# Mutating a minibinder at a tryptophan-bearing site on a GmrSD domain protein

A tryptophan offered its broad indole ring from a helix of the target, with a leucine, alanines and arginines around it. The target was a GmrSD restriction endonuclease C-terminal domain-containing protein from Streptosporangiales, possibly just one domain of it, and its partner was a 72-residue minibinder.

Target sequence: MVLKRDGENVATNASCAAVSDTLRSPYDGGEWTRASDVDIDHMVALAEAWRSGAHAWLPSKRRQFANSLTDSQLWAVTDSVNQTKGDKESSVWKPPLVSFWCIYARSWISVKYDWRLTQQASEKSAQQAMLDTCT

Starting binder: QKPKRIKLNFSEEEAEKLMTGLDPKYISGKLSSGLSKVERVISKYLMTKGDPKEFDFELTDEEKEEIYSLIQ

Predicted starting complex, target first:
């Protein structure tokens, strides 16, 4: 259950009726009350991880990445925004909410560092531009 | 071109070929909506090492032909 961090405070937790009336998506600032409007995003998408080095991992390591529950990798976000993001890296897509850029870039870098995934030059440049918004 | 519902089966080898062929290195421009969904589904299959499955997609004829070309 990817949406059930700490077992509370997520609108999509159907086993806990009093969890949340609204969920605010960090990607676009949208506020939602229905699970069908929200999706769980792997910030570094599985296809991007595959291309960045996961194709050479043992299957057990790939599953660990895919099932990781870390704050840096799994985000509950507006479904339509997640569909637009797709499997893109930062040089081709950034979250529309500019105030989230600092956290997005730090989280992306943390995930790729922790898993020893590679970054392309254009990807690094885009990350730096987003980090420049950190105060 | 109206997408049609289609069921496709891929071996693990065919799924890997799809990921290689859909890599930006080999594709100029942006993936279509249908192909982007195929990439997402296939990458999840490969990353989770699930059993081979039948997959359901909504694809145009052009998208279907591209997939068949990539797994040859």
């Amino acid at each position: 259950m990817v949406l059930k961090r700490d077992g509370e405070n997520v609108a999509t937790n159907a086993s806990c009726a009093a969890v949340s009336d609204t969920l605010r998506s960090p990607y676009d600032g949208g506020e939602w009350t229905r699970a069908s409007d929200v999706d769980i995003d792997h910030m570094v998408a599985l296809a991007e991880a595959w291309r960045s080095g996961a194709h050479a991992w043992l299957p057990s390591k790939r599953r660990q990445f895919a099932n990781s529950l870390t704050d840096s990798q799994l985000w509950a976000v507006t479904d339509s925004v997640n569909q637009t993001k797709g499997d893109k890296e930062s040089s081709v897509w950034k979250p529309p909410l500019v105030s989230f850029w600092c956290i997005y870039a730090r989280s992306w870098i943390s995930v790729k560092y922790d898993w020893r995934l590679t970054q392309q030059a254009s990807e690094k440049s885009a990350q730096q531009a987003m980090l420049d918004t950190c105060t | 071109q109206k997408p049609k519902r289609i069921k496709l089966n891929f071996s693990e080898e065919e799924a890997e070929k799809l990921m290689t062929g859909l890599d930006p290195k080999y594709i100029s421009g942006k993936l279509s909506s249908g192909l982007s969904k195929v990439e997402r589904v296939i990458s999840k299959y490969l990353m989770t090492k699930g059993d081979p499955k039948e997959f359901d997609f909504e694809l145009t004829d052009e998208e279907k032909e591209e997939i068949y070309s990539l797994i040859q």

All structures and effects on binding described here were computed, not measured.

In the starting model, the binder's first helix reached target Trp50 through Glu16 and Met19, and target Arg51 through Asp23 and Pro24. Its second helix ran across target Leu46, Ala47 and Trp50. Each round mutated the best design so far and was compared with it. Residues belong to the binder unless identified as the target's.

## Round 1: leucine 46 to phenylalanine and lysine 49 to leucine

Predicted binding was much weaker, and the pair was dropped. Leu46, in the second helix, had rested against target Trp50 while its backbone hydrogen-bonded to target Arg62. Lys49, in the following loop, had touched target Pro59. The variant could not be placed reliably, so crowding by the larger ring was only one possibility.

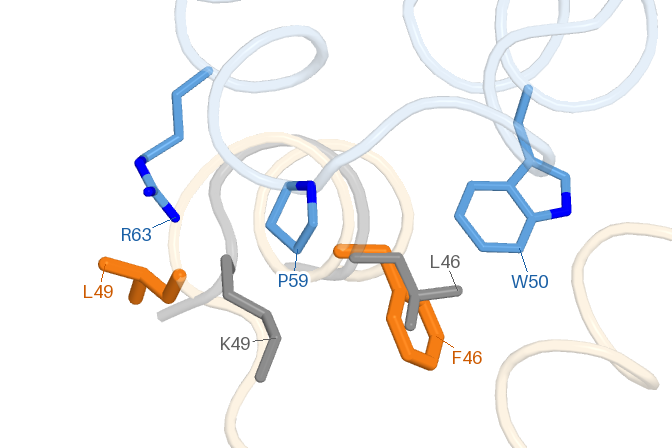
Leucine 46 to phenylalanine and lysine 49 to leucine near target Trp50, Pro59 and Arg63, with old side chains gray, new ones orange and target residues blue. These views use one predicted model apiece and draw its polar contacts as dashes; only those that persist from model to model count as bonds in the text.

## Round 2: methionine 19 to leucine and glutamate 39 to arginine

These mutations were predicted to be damaging and were not kept. Met19 had lain against target Ala47 and Trp50, and Glu39, in the second helix, had formed a salt bridge with target Arg51. Reversing the charge would remove that attraction, but no dependable model emerged, and either mutation could have been responsible.

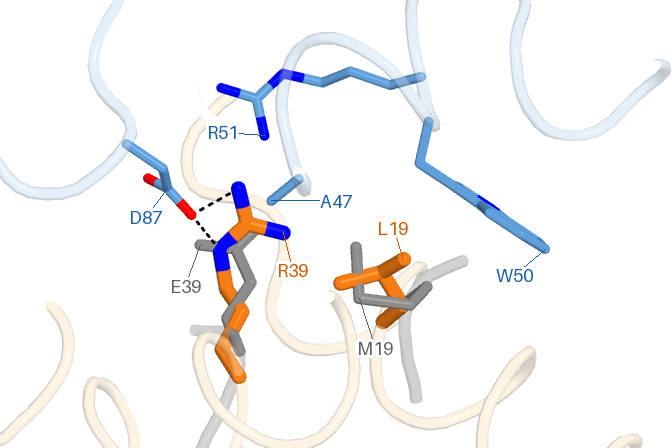
Methionine 19 to leucine and glutamate 39 to arginine beside target Ala47, Trp50, Arg51 and Asp87.

## Round 3: glutamate 16 to leucine and proline 24 to lysine

The pair weakened predicted binding and was discarded. Glu16 had leaned on target Trp50, and Pro24 on target Arg51. A lysine near that arginine might have been repelled, although the variant's position was too uncertain to tell.

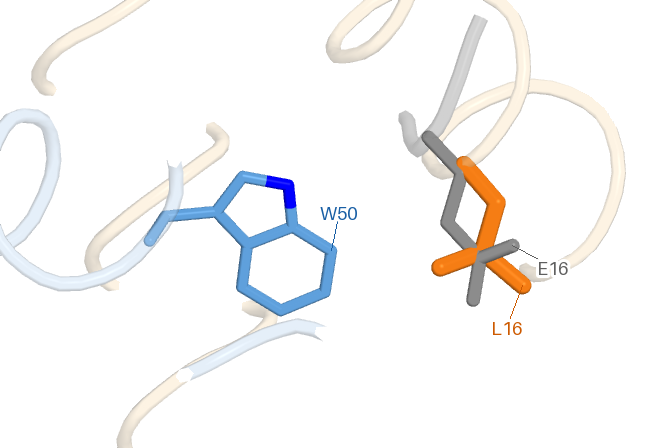
Glutamate 16 to leucine beside target Trp50.

## Round 4: glutamate 16 to methionine and threonine 48 to glutamate

A large loss of predicted binding ruled out this variant, which had no convincing placement. Thr48, in the second helix, had only grazed target Arg63 and Ala66. As in round 3, making position 16 hydrophobic beside target Trp50 brought no evident reward, but its own effect was never isolated.

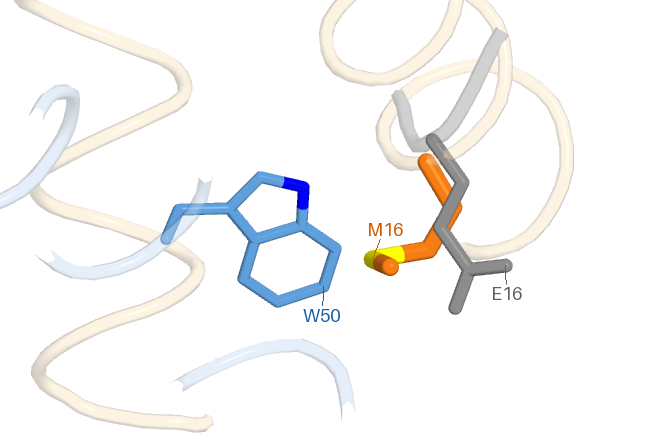
Glutamate 16 to methionine near target Trp50, with the variant laid onto the earlier design's pose.

## Round 5: aspartate 23 to asparagine and serine 43 to leucine

This combination was predicted to be severely damaging and was set aside. Asp23 had touched target Arg51, while the small Ser43 had sat against target Leu46 and Ala47 in the middle of the second helix. The mutations removed a charge and added bulk, and without a trustworthy model those effects could not be separated.

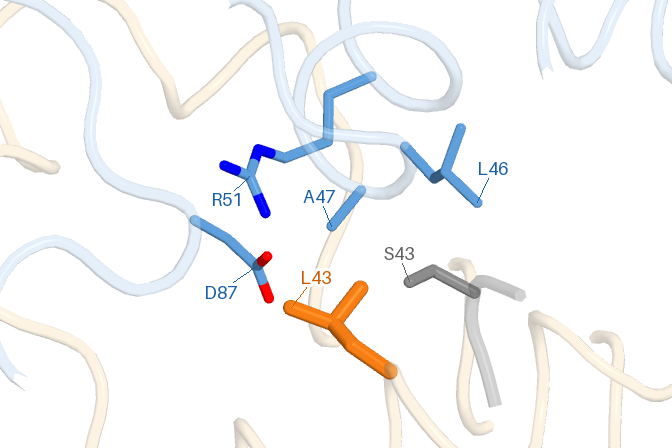
Serine 43 to leucine near target Leu46, Ala47, Arg51 and Asp87, with the variant laid onto the earlier design's pose.

## Round 6: lysine 49 to aspartate

Predicted binding became far weaker, so lysine stayed. Its long side chain had reached from the loop to target Pro59, and aspartate was both shorter and oppositely charged. The variant found no reliable fit, and that modest contact did not explain so large a loss.

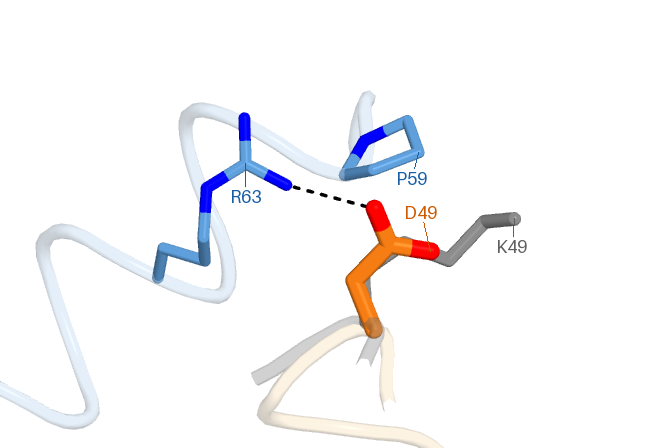
Lysine 49 to aspartate near target Pro59 and Arg63.

## Round 7: serine 43 to isoleucine

On its own, this mutation was predicted to be damaging, and it was rejected. The complex could not be modelled with confidence. Together with the leucine of round 5, the result suggested that target Leu46 and Ala47 left little room for a large branched side chain, however suitable its hydrophobicity seemed.

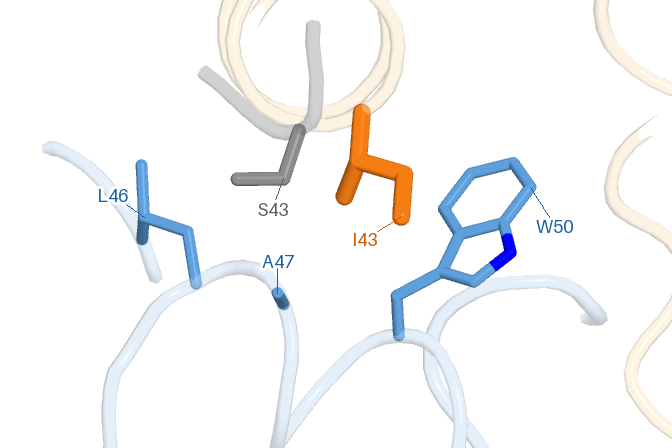
Serine 43 to isoleucine against target Leu46, Ala47 and Trp50.

## Round 8: arginine 5 to glutamate and glutamate 39 to tyrosine

Weaker predicted binding left the starting design in place. Arg5, in the first strand, had made no lasting contact with the target. Tyrosine could not reproduce the salt bridge from Glu39 to target Arg51, a plausible cause, though the arrangement was uncertain and Arg5 might have mattered indirectly.

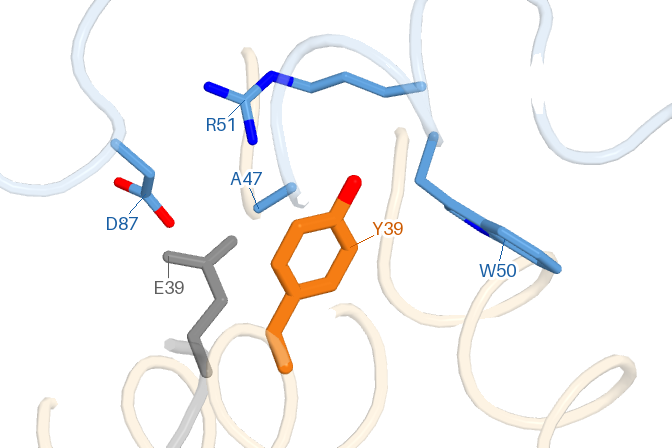
Glutamate 39 to tyrosine among target Ala47, Trp50, Arg51 and Asp87.

## Round 9: methionine 19 to leucine and arginine 40 to leucine

The double mutant was predicted to bind more weakly and went no further. Arg40, in the second helix, had hydrogen-bonded to target Gln83, which a leucine side chain could not do. Met19's contact with target Ala47 and Trp50 was also at stake, and no firm model distinguished the two effects.

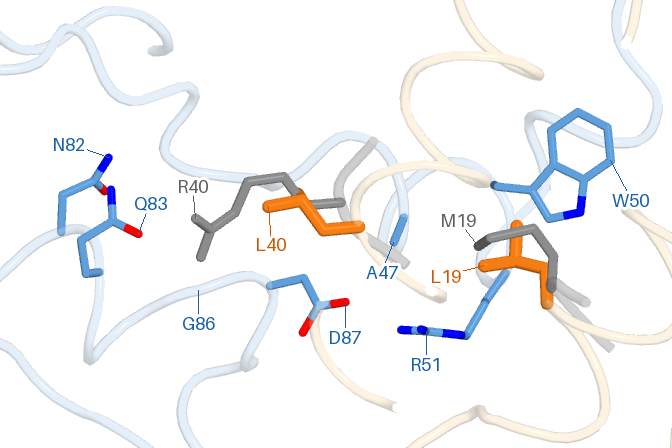
Methionine 19 to leucine and arginine 40 to leucine near target Ala47, Trp50, Gln83 and Asp87.

## Round 10: isoleucine 27 to glutamate

Predicted binding was stronger, and this variant became the best design so far. Ile27, in the first helix, had made no consistent target contact, and the glutamate just brushed target Gln120. Elsewhere, Tyr26 met target Arg51 as Pro24 left it, and Ser43 gained a hydrogen bond to the backbone of target Ala47. The benefit may have come from this resettling more than from the glutamate's faint contact.

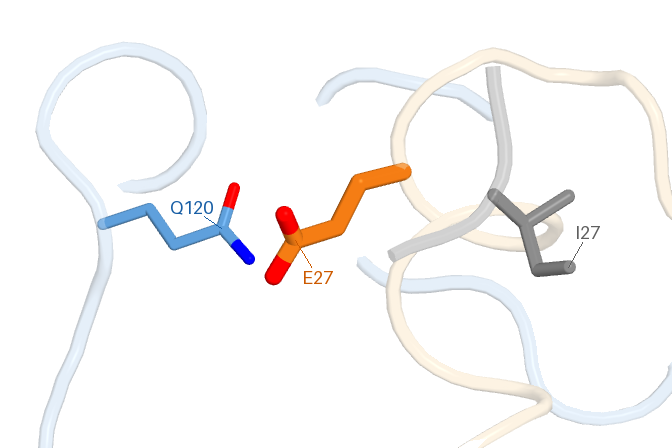
Isoleucine 27 to glutamate near target Gln120, with the old binder laid onto the new pose.

## Round 11: methionine 19 to lysine and leucine 46 to phenylalanine

The pair was predicted to be highly damaging and was abandoned. Both original side chains had pressed against target Trp50, one from each helix. Adding charge on one side and bulk on the other may have spoiled that hydrophobic fit, but the variant's placement remained unresolved.

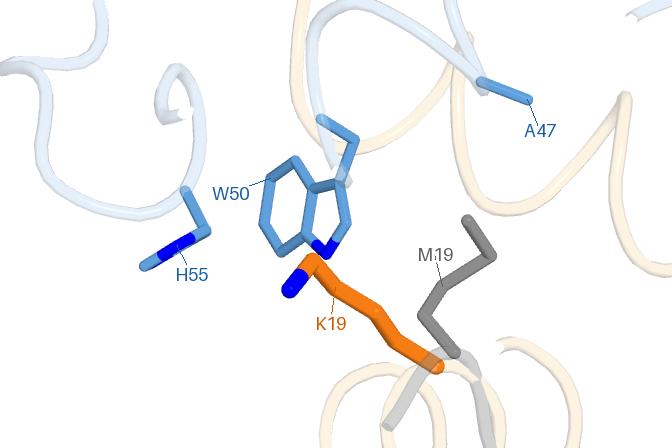
Methionine 19 to lysine near target Ala47, Trp50 and His55, with the variant laid onto the earlier design's pose.

## Round 12: methionine 19 to leucine

Even this conservative mutation made predicted binding much weaker, so methionine was retained. Leucine still touched target Trp50, and the contact that disappeared was between Lys49 and target Pro59. The contacts did not account well for the drop. Perhaps the flexible, unbranched methionine followed the indole surface more closely.

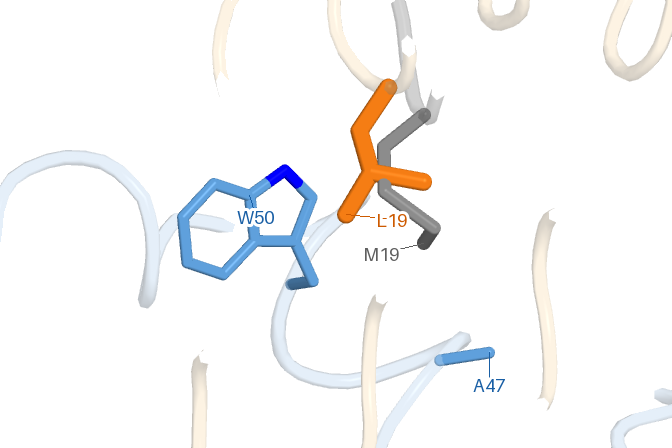
Methionine 19 to leucine against target Ala47 and Trp50.

## Round 13: aspartate 23 to serine and methionine 47 to phenylalanine

Predicted binding was much stronger, and both mutations joined Glu27 in the best design so far. Ser23 stayed in contact with target Arg51. Met47, in the second helix, had occupied a largely hydrophobic hollow formed by target Leu46, Trp50, Ala54, Arg62 and Phe65. Phenylalanine kept those neighbours and also reached target Ala49, although a backbone hydrogen bond with target Arg63 was lost.

Glu12 and Glu16 gained salt bridges with target Arg62, and Thr20 hydrogen-bonded to target Trp50. Meanwhile, Ser43 lost its hydrogen bond, Lys44 left target Leu46, and Lys49 left target Pro59. Better filling of the hollow was an attractive explanation, but neither mutation was tried alone.

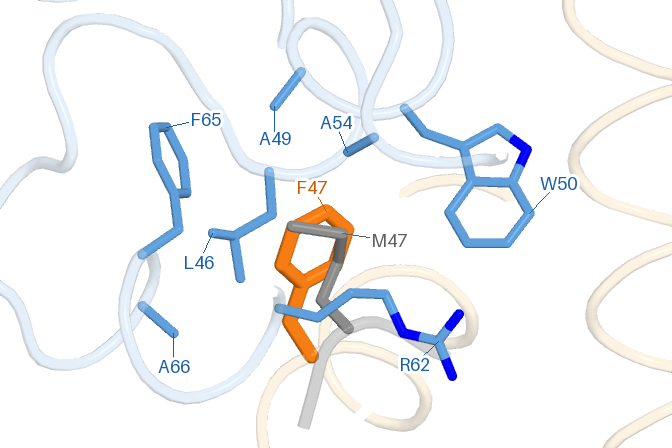
Methionine 47 to phenylalanine among target Leu46, Ala49, Trp50, Ala54, Arg62 and Phe65.

## Round 14: glutamate 39 to arginine

The charge reversal was predicted to be very damaging and was not adopted. Glu39 had paired with target Arg51 while lying near the like-charged target Asp87. Arginine instead formed a salt bridge with that aspartate and a hydrogen bond to the backbone of target Ala47.

Glu27 switched from hydrogen-bonding with target Gln120 to pairing with target Arg51, and Phe47 gained contact with target Ala66. However, Tyr26 lost target Arg51, and Thr20 lost its bond to target Trp50. Relieving a local repulsion apparently did not repay the disruption around target Arg51.

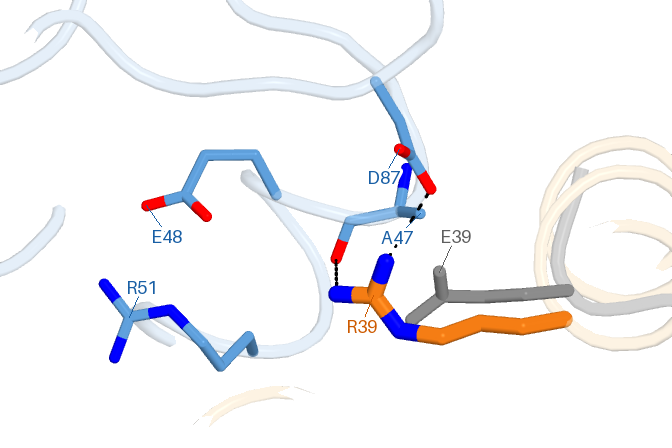
Glutamate 39 to arginine near target Ala47, Glu48, Arg51 and Asp87.

## Round 15: threonine 20 to aspartate

This mutation was predicted to be tolerated but offered no clear gain, so threonine remained. Both residues hydrogen-bonded to target Trp50 from the first helix, suggesting that either small, oxygen-bearing side chain could serve.

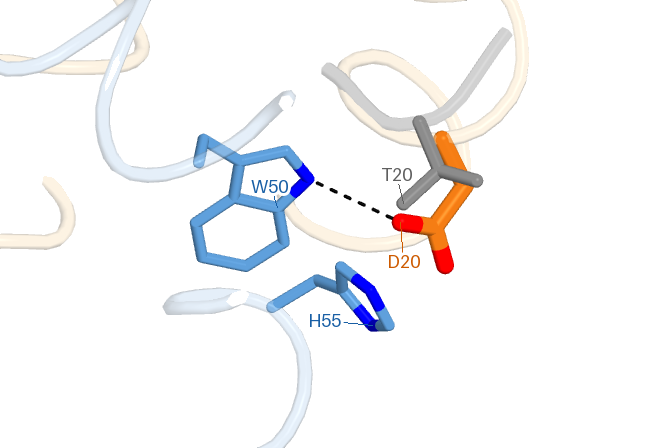
Threonine 20 to aspartate near target Trp50 and His55.

## Round 16: tyrosine 26 to phenylalanine and phenylalanine 47 to leucine

Predicted binding fell sharply, and neither mutation was kept. Tyr26 had lain against target Arg51 and Glu89 and hydrogen-bonded to the latter's backbone. Removing its hydroxyl probably cost that bond, while leucine may have underfilled the hollow beside target Trp50. No credible model was available to apportion the loss.

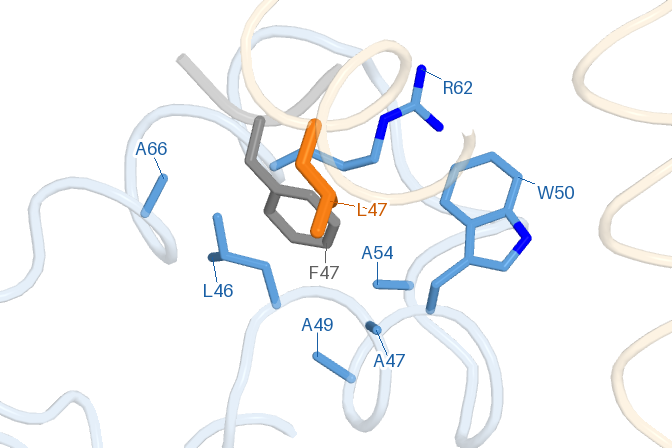
Phenylalanine 47 to leucine among target Leu46, Ala49, Trp50, Ala54 and Arg62.

## Round 17: phenylalanine 47 to tryptophan

The larger ring was predicted to be strongly damaging, and phenylalanine was kept. The variant had no well-defined position on the target. The hollow between target Leu46, Trp50 and Phe65, which had accepted methionine and phenylalanine, was probably too tight for an indole.

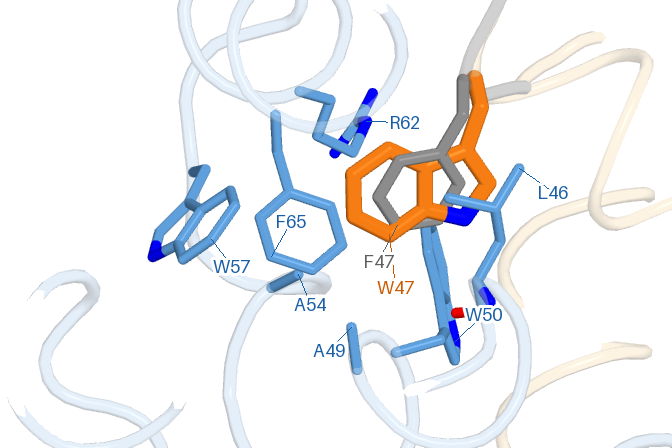
Phenylalanine 47 to tryptophan among target Leu46, Trp50, Ala54, Trp57, Arg62 and Phe65.

## Round 18: glutamate 63 to aspartate

Predicted binding was essentially unchanged, and the mutation was not carried forward. Position 63 lay in the third helix, where neither residue made steady contact with the target.

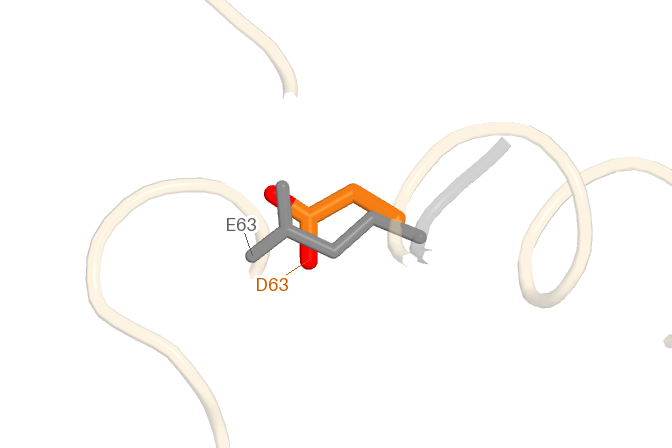
Glutamate 63 to aspartate, with no target residue close enough to be drawn.

## The final design

The best design overall came from round 13 and carried aspartate 23 to serine, isoleucine 27 to glutamate and methionine 47 to phenylalanine. Its interface was modelled with confidence, and its predicted binding was much stronger than at the start.

Final binder: QKPKRIKLNFSEEEAEKLMTGLSPKYESGKLSSGLSKVERVISKYLFTKGDPKEFDFELTDEEKEEIYSLIQ

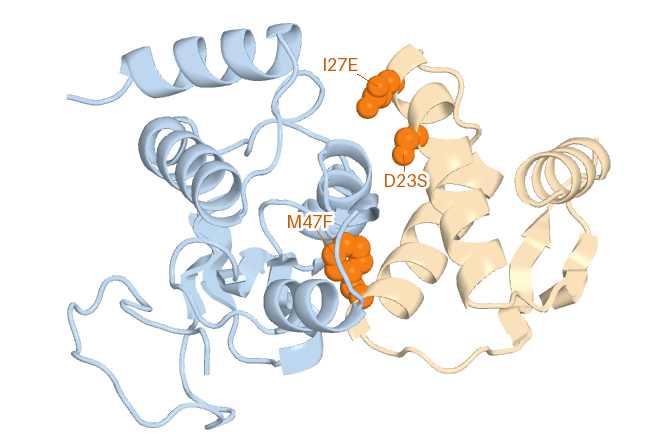
The final complex, with the target pale blue, the binder pale orange and side chains that differ from the start as orange spheres.

## What the target wanted from a binder

The predictions favored a close hydrophobic fit around target Trp50, supplied by Met19, Leu46 and Phe47, with a small Ser43 against target Leu46 and Ala47. A small hydrogen-bonding residue at position 20, threonine or aspartate, complemented the indole.

Around this core, the favored design placed Glu12 and Glu16 opposite target Arg62, and Glu39, Ser23 and Tyr26 against target Arg51. Glu27 hydrogen-bonded to target Gln120, while Arg40 engaged target Gln83 and Asp87. Several of these assignments rested on modelled contacts rather than isolated mutations.

Single mutations argued against leucine at 19, arginine at 39, isoleucine at 43, tryptophan at 47 and, in the starting design, aspartate at 49. Phenylalanine at 46 appeared only in pairs, both predicted to be very damaging. Overall, the models favored side chains sized to the space around target Trp50 and acidic partners for the target arginines on either side of it.